Target, a partial transposase in ISC1229 from Saccharolobus solfataricus: MLWKEKDIRGKKTDFYDAEKLENMVNNAREYVNNPLKELVSLYLFMKDVQTKQENRLRRALFLVSDEEKLSEERLEKFSKGDFSDVKLYQLEYTGTVLREIQVLARTLLQTRDVVRFEQN

Starting antibody Fv: VH: EVKLDETGGGLVQPGRPMKLSCVASGFTFSDFVMNWVRQSPEKGLEWVAQIKDKSKNYETYYSDSVKGRFTISRDDSKSSVYLQMNNLRAEDMGIYYCTSGDYPAYYWGQGTLVTVSA VL: DVVMTQTPLSLPVSLGDQASISCRSSQSVLYKYGISALHWYLQKPGQSPKLLIYKVSLRASGVPDRFSGSGSGTDFTLKISRVEAEDLGVYFCSQSAYDPYTFGGGTKLEIK

A model of the two together, with the target as the first chain:
């Protein structure tokens, strides 16, 4: 009944991740033999999209500076085109990348209205 | 625009000290990591020392070849970085560049020549 | 320390030729966000090194688009599509993923 290390194998991460995912789904189904199943699924999808967009923004910020840190205050500045708190190097494409950062920041702030924005 | 101006190089006898200075302009010096990189015919380009900005508590880093002999420092009010070199050896001879940045070194000075008489 | 090996050591070319310089690191120089901390500097005759390409493929300000960088893992390449006289000098690759930061031995681009 209780085994330890039986499930610890060479591909443990893949197995562990699959078990975690199955447990999350089963927990949602238990609550969702109720009307919340679709809301939980949407929430998880929106969190995934948010995480991917945050990583794109961190990558872009790192490309034009040696910085990567985000905060809600910083996102609000970026969304308005305010980069005064960023330690920018003078690089050929910096203006282009800053515009991408501005767009990503606007998108992240918009998703805050659907899914509570949580700083990584 | 951006300018890094090294001074203080010259001829020095082995075992003696020397201090290099670098004055920056054209960017907000206090925000940036500063380095010393040296160039010699024998070893090529060799990173020597780094000092972080205030947000990283001015932490300092040294190559093993200079650790305990060299001290990097900065004065943000003067937009300057310094390298105090003690107990100079023949293998320390070369052109010393002041640089700014980590990923990569974005800005380089013109260099100052350090000659150690053998 | 990460050893950076450049080939060739000397690259004689005619103006207008394509040039290709290889840089190999002794271990991966991948840093964050899928970005390798691999950079190229050009030292023209009588000058200090200047940033040319950073983070594998990004051109520094004022660097013409005939310069391109590529590679991943431990194998990186700098290409010049049509060599001009102003491109002559010594090219250095460098990594800044690991302390200490290290440089390649240089590749001298020169006219035949």
């Amino acid at each position: 009944m209780l085994w330890k290390e039986k499930d610890i194998r060479g591909k443990k991460t893949d197995f562990y991740d699959a078990e975690k995912l199955e447990n999350m789904v089963n927990n949602a189904r238990e609550y969702v033999n109720n009307p919340l199943k679709e809301l939980v699924s949407l929430y998880l999808f929106m969190k995934d999209v948010q995480t991917k967009q945050e990583n794109r923004l961190r990558r872009a910020l790192f490309l034009v500076s040696d910085e990567e840190k985000l905060s809600e205050e910083r996102l609000e500045k970026f969304s308005k085109g305010d980069f005064s708190d960023v330690k920018l190097y003078q690089l050929e494409y910096t203006g282009t990348v800053l515009r991408e950062i501005q767009v990503l920041a606007r998108t992240l702030l918009q998703t805050r209205d659907v899914v509570r924005f949580e700083q990584n | 625009e951006v300018k890094l101006d090294e001074t203080g190089g010259g001829l020095v006898q082995p075992g003696r000290p020397m201090k290099l200075s670098c004055v920056a302009s054209g960017f907000t010096f206090s925000d940036f990591v500063m380095n010393w990189v040296r160039q010699s015919p024998e070893k090529g380009l060799e990173w020597v020392a780094q000092i972080k900005d205030k947000s990283k508590n001015y932490e300092t880093y040294y190559s093993d070849s200079v650790k305990g002999r060299f001290t990097i420092s900065r004065d943000d009010s003067k937009s300057s970085v310094y390298l105090q070199m003690n107990n100079l050896r023949a293998e320390d001879m070369g052109i010393y560049y002041c640089t700014s940045g980590d990923y990569p070194a974005y800005y380089w000075g013109q260099g100052t020549l350090v000659t150690v008489s053998a | 320390d990460v050893v950076m090996t450049q080939t060739p050591l000397s690259l004689p070319v005619s103006l207008g030729d394509q040039a290709s310089i290889s840089c190999r690191s002794s271990q991966s120089v991948l840093y964050k966000y899928g970005i390798s901390a691999l950079h190229w500097y050009l030292q023209k005759p009588g000058q200090s090194p200047k940033l040319l390409i950073y983070k594998v493929s990004l051109r520094a300000s004022g660097v013409p688009d005939r310069f391109s960088g590529s590679g991943s893992g431990t194998d990186f390449t700098l290409k010049i599509s049509r060599v001009e006289a102003e491109d002559l000098g010594v090219y250095f690759c460098s990594q800044s993923a690991y302390d200490p930061y290290t440089f390649g031995g240089g590749t001298k681009l020169e006219i035949k």

The site comprised a helical face (N55, R58, R59, F62, L63) and loop residues D66, E68, K87 and Y89 to Y93. Initially, CDR-L1 covered the helix and E68, CDR-L2 reached F62, L63 and Y93, and the heavy chain mainly met D66, K87 and Y89.

Binder residues are marked HC (heavy chain) or LC (light chain) and numbered sequentially along each chain; unmarked residues belong to the target. All structures and outcomes were computed, and none was confirmed by experiment. Each mutant was compared with the baseline, the best design up to that point.

## Mutant 1

With LC Y33→E + LC L58→T + LC S61→R included, the binder was predicted to underperform the baseline. LC Y33 had rested against R58, R59, F62 and E68, hydrogen-bonding to E68. LC L58 had touched L63 and Y93, while LC S61 only grazed the target. The mutant could not be placed reliably, but a carboxylate beside E68 was a plausible liability.

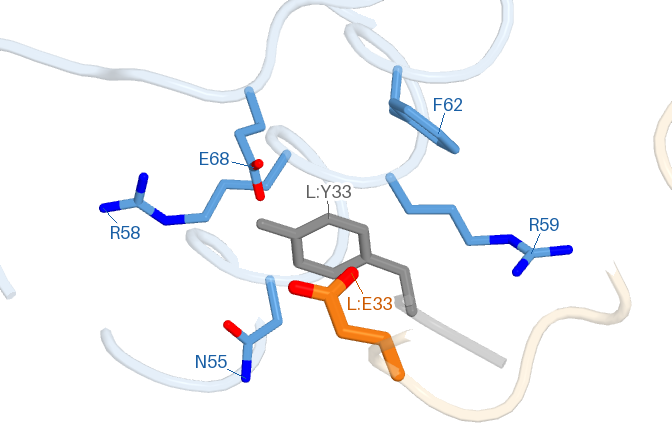
LC Y33→E overlaid on the baseline pose near R58, R59, F62 and E68, with the old side chain gray, the new one orange and target residues blue. Each close-up shows one of several predicted models, with close polar atoms joined by dashes; the text counts only contacts that most of the models share.

## Mutant 2

Modeled next was HC D31→L + HC F32→L + LC Y33→M, which appeared to impair binding. HC D31 had leaned on K87, and HC F32 on Y89. Removing two aromatic rings may have cost packing, though no dependable structure emerged to show it.

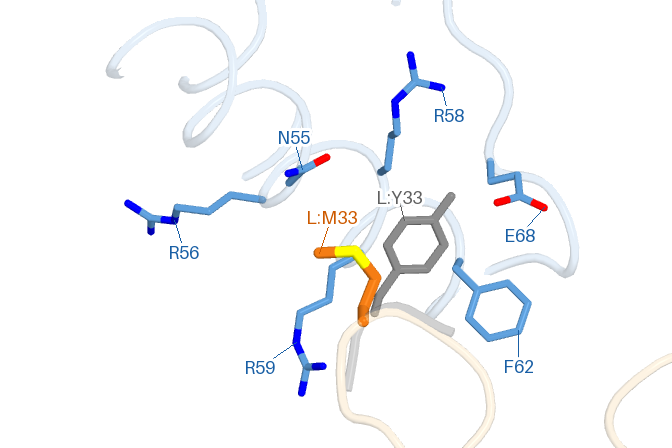
LC Y33→M overlaid on the baseline pose near R58, R59, F62 and E68.

## Mutant 3

The model suggested that HC Y106→F + HC Y107→A hindered recognition. Both tyrosines had contacted Y89, and HC Y106 had also met L91 and hydrogen-bonded to D66. Phenylalanine lacks the hydroxyl and alanine the whole ring. Either loss could have mattered, and the new pose was uncertain.

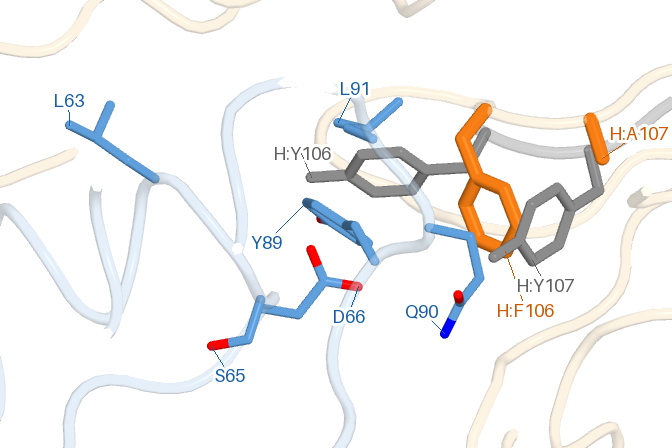
HC Y106→F + HC Y107→A with D66, Y89 and L91.

## Mutant 4

LC A37→L + LC S57→Y amounted to a predicted upgrade and became the baseline. Neither small residue had held a steady contact. Now the leucine packed against F62 and the tyrosine hydrogen-bonded to R59, suggesting that longer side chains bridged gaps to the helix.

Elsewhere, LC Y31 gained a hydrogen bond to E68 and the HC G26 backbone one to Q90, while LC Y33 lost contact with F62.

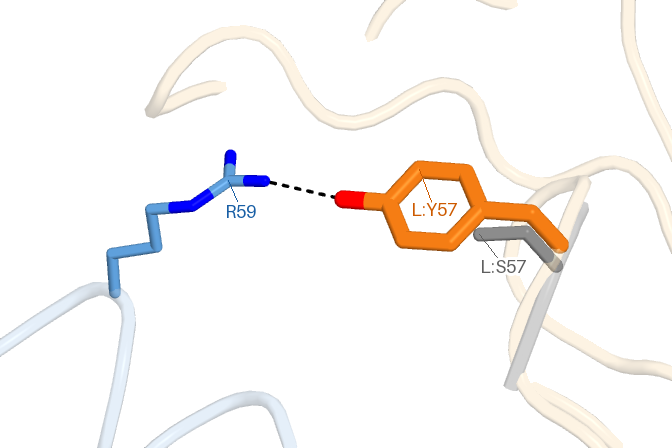
LC S57→Y with R59.

## Mutant 5

Carrying LC K55→L, the binder was expected to fall far behind the baseline. The lysine had lain against F62, hydrogen-bonded to its backbone and formed a salt bridge with D66. Leucine can make neither polar interaction, which probably explained the drop, although the mutant had no trustworthy pose.

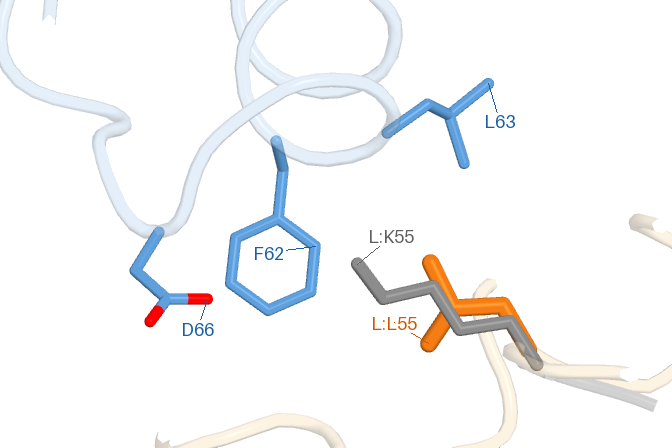
LC K55→L with F62, L63 and D66.

## Mutant 6

When modeled, HC Y106→I + LC G34→K + LC Y57→L appeared to weaken binding. The changes removed the groups that had hydrogen-bonded to D66 and R59, and put a positive charge where the glycine had skimmed R59. Without a reliable complex, these possible causes remained conjecture.

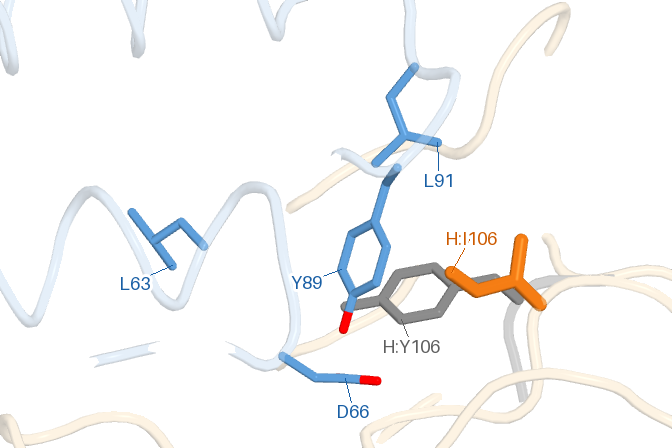
HC Y106→I with D66, Y89 and L91.

## Mutant 7

The model indicated that HC Y106→W hampered recognition. Tryptophan still packed against Y89 and L91, but hydrogen-bonded to Y89 instead of D66. The pose shifted, and HC F32 and HC S55 lost their contacts with K87. The larger ring seemed to fit only at its neighbors' expense.

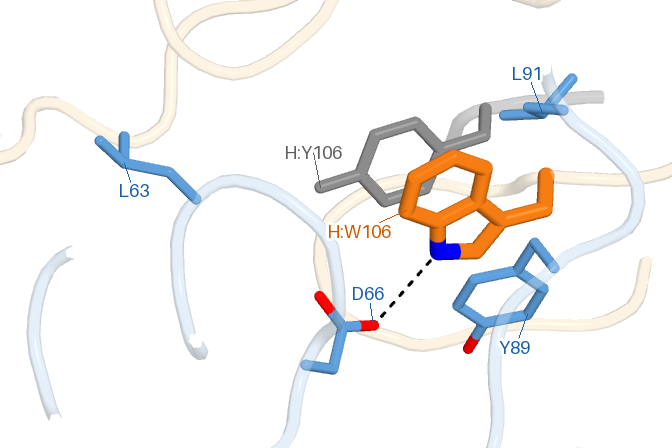
HC Y106→W with D66, Y89 and L91.

## Mutant 8

HC G101→K + LC Y54→G + LC S61→K counted as a computed upgrade, and all three changes were kept. Both lysines replaced residues that had hardly reached the target. HC K101 lay against Y89 and hydrogen-bonded to the K87 backbone, while LC K61 met Q90 and L91 and paired backbone to backbone with Q90. Neither formed a salt bridge, so reach may have mattered more than charge.

LC G54 gave up the tyrosine's contact with L91, possibly making room for the accompanying shift in pose. HC Y106 now hydrogen-bonded to the Q90 backbone, while HC F32 left Y89 and HC G26 left Q90.

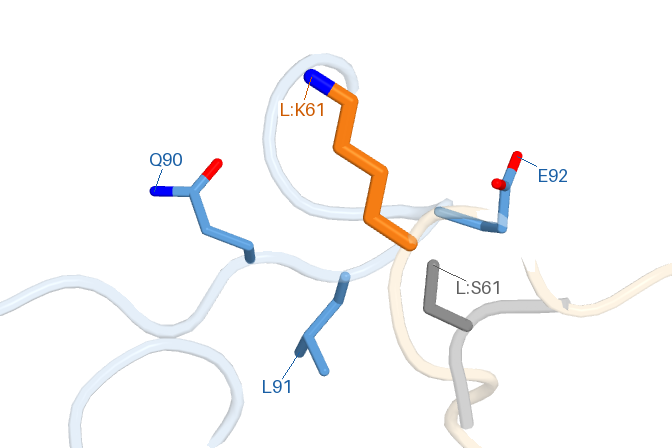
LC S61→K with Q90, L91 and E92.

## Mutant 9

With HC Y106→R + LC G54→H present, predicted binding fell far below the baseline. Arginine replaced a ring seated against Y89 and Q90, and histidine added bulk where glycine had made no steady contact. Either might have disturbed the fit to this loop, but the model settled on no clear arrangement.

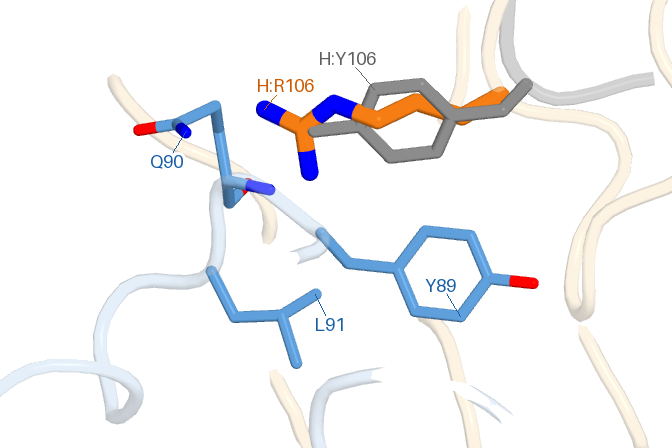
HC Y106→R overlaid on the baseline pose near Y89, Q90 and L91.

## Mutant 10

The change modeled here was HC Y103→H, which appeared to enhance binding and was carried forward. Tyrosine had packed only against Y89. Histidine lay against F62 and D66, with backbone hydrogen bonds to D66 and Y89, and HC P104 gained a backbone bond to Y89. The smaller ring probably let CDR-H3 settle closer.

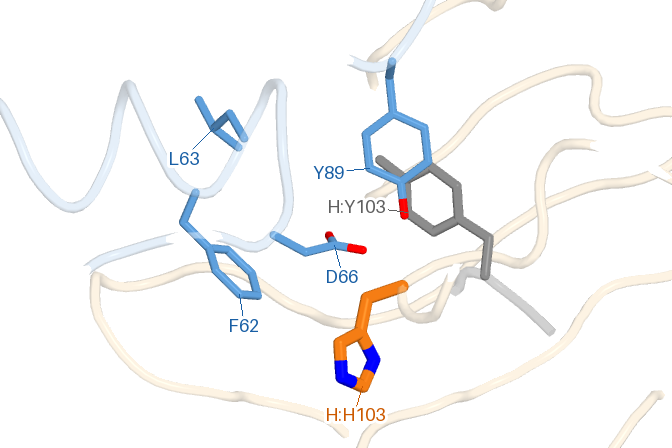
HC Y103→H with F62, D66 and Y89.

## Mutant 11

According to the model, HC F32→R + HC P104→H + HC Y106→T hindered recognition. Arginine scarcely reached the like-charged K87, where phenylalanine had packed. Histidine still touched Y89 but lost the proline's backbone bond. Threonine merely brushed Y89 and lost Q90. Contacts thinned at every changed position, so none could be singled out.

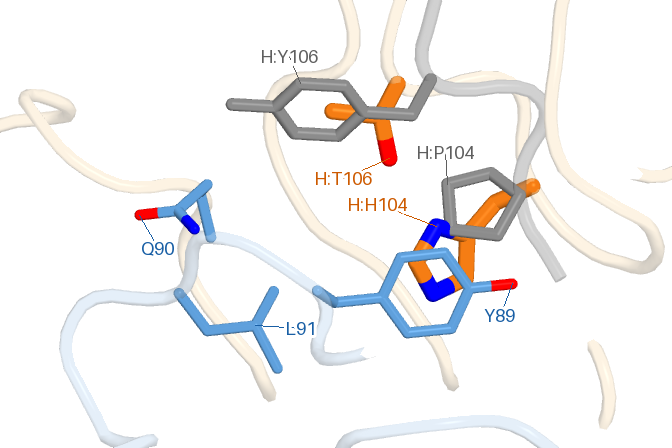
HC Y106→T + HC P104→H with Y89, Q90 and L91.

## Mutant 12

HC H103→K + LC Y33→F read as neutral for predicted binding and was not kept. Lysine retained the backbone bonds to D66 and Y89 without histidine's packing. Phenylalanine preserved the tyrosine's packing, though both it and LC Y31 now lacked hydrogen bonds to E68. This suggested that the backbone mattered most at HC 103, and the ring at LC 33, although a regained bond from LC K55 to the F62 backbone may have offset losses.

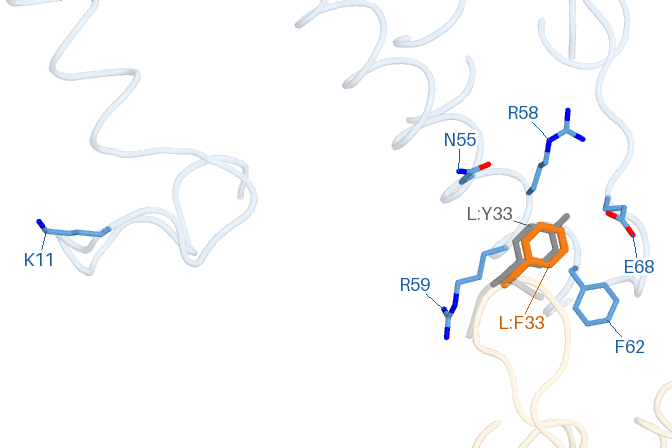
LC Y33→F with R58, R59, F62 and E68.

## Mutant 13

With LC K32→D included, the binder was predicted to track the baseline closely, and the lysine stayed. A salt bridge to E68 became a close pairing of like charges. These contacts did not explain the tolerance, though solvent may have screened the pair.

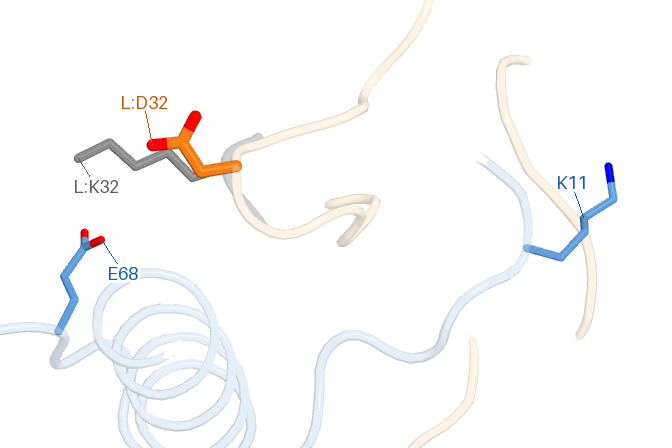
LC K32→D with K11 and E68.

## Mutant 14

As modeled, HC K101→L + HC Y106→T appeared to impair binding. Both new residues still packed against Y89, but the hydrogen bonds to the K87 and Q90 backbones disappeared, as did the contact of HC F32 with K87. Covering Y89 alone seemed insufficient.

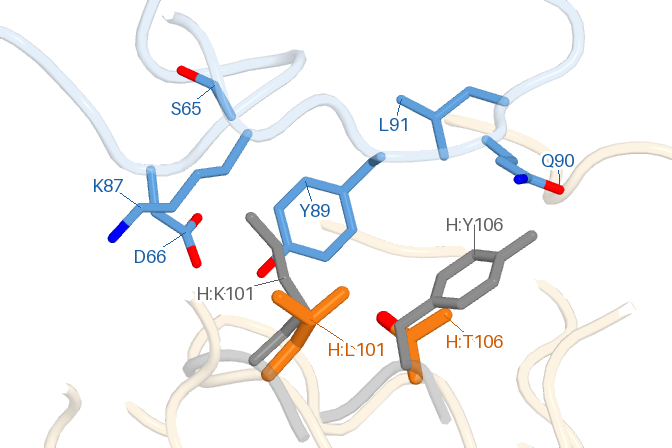
HC Y106→T + HC K101→L with K87, Y89 and Q90.

## Mutant 15

The model suggested that HC K101→D + LC R59→E + LC A60→Y reduced recognition. Aspartate traded the bond to the K87 backbone for a salt bridge with K87, but sat near the negative D66. Glutamate kept the arginine's contacts with E92 yet lost its hydrogen bond to Y93. Tyrosine added packing against Y89 and L91, where alanine had offered little, while LC G62 lost its bond to E92. Added acids near D66 and E92 may have outweighed the gains.

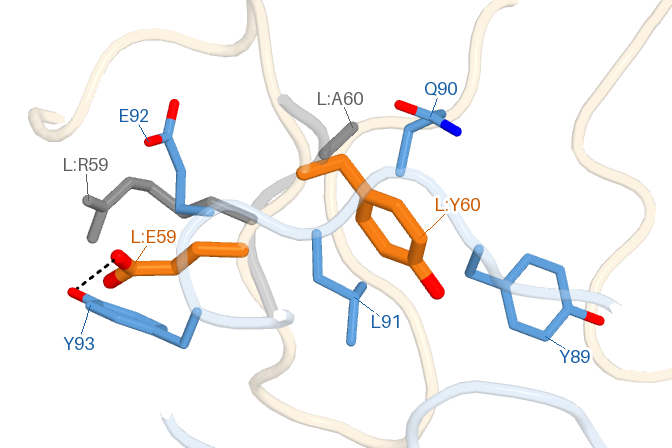
LC R59→E + LC A60→Y with Y89, L91, E92 and Y93.

## Mutant 16

LC Y33→D + LC K55→G + LC K61→W represented a large predicted downgrade. It swapped the ring on the helix for an acid near E68, removed the salt bridge to D66 and put a bulky ring beside Q90 and L91. No credible pose emerged, but mutant 5 suggested that losing LC K55 could have sufficed.

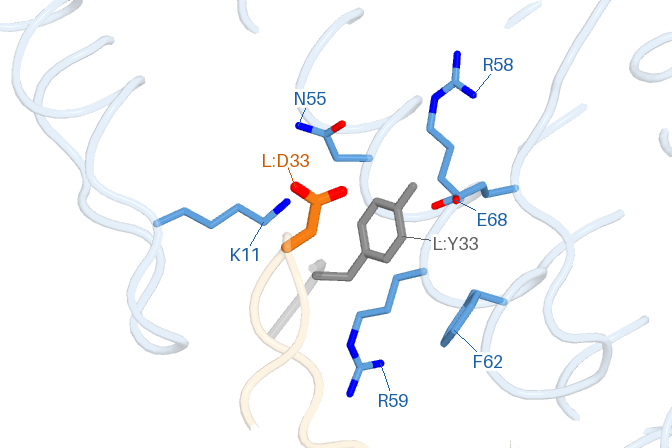
LC Y33→D overlaid on the baseline pose near R58, R59, F62 and E68.

## The resulting design

Mutant 10 was the best design, with predicted binding far better than at the start and a confidently modeled interface. It carried HC G101→K + HC Y103→H + LC A37→L + LC Y54→G + LC S57→Y + LC S61→K.

Final sequence: VH: EVKLDETGGGLVQPGRPMKLSCVASGFTFSDFVMNWVRQSPEKGLEWVAQIKDKSKNYETYYSDSVKGRFTISRDDSKSSVYLQMNNLRAEDMGIYYCTSKDHPAYYWGQGTLVTVSA VL: DVVMTQTPLSLPVSLGDQASISCRSSQSVLYKYGISLLHWYLQKPGQSPKLLIGKVYLRAKGVPDRFSGSGSGTDFTLKISRVEAEDLGVYFCSQSAYDPYTFGGGTKLEIK

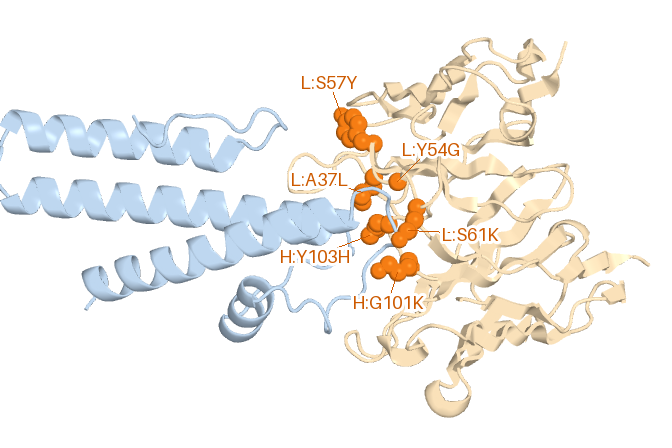
The final complex, with the target pale blue, the binder pale orange and side chains that differ from the start as orange spheres.

## What the target wanted

On the helix, the predictions favored nonpolar cover over F62 from LC Y31, LC Y33, LC I35 and LC L37, with LC K55 pairing with D66. That lysine had the clearest individual support. Either tyrosine or phenylalanine appeared to serve at LC 33, and LC 32 tolerated charge reversal.

Along K87 to Y93, they favored hydrogen bonds involving backbone atoms, supported by packing against Y89. This meant histidine over tyrosine at HC 103 and tyrosine at HC 106, where every replacement fared worse, though only tryptophan was tried alone. Lysines at HC 101 and LC 61 with glycine at LC 54 were supported only as a group, as were LC L37 and LC Y57. HC P104, LC R59 and LC G62 supplied further backbone bonds.

The predictions argued against removing LC K55 and, less certainly because changes came together, against losing the ring at LC 33 or adding acids there, at HC 101 or at LC 59.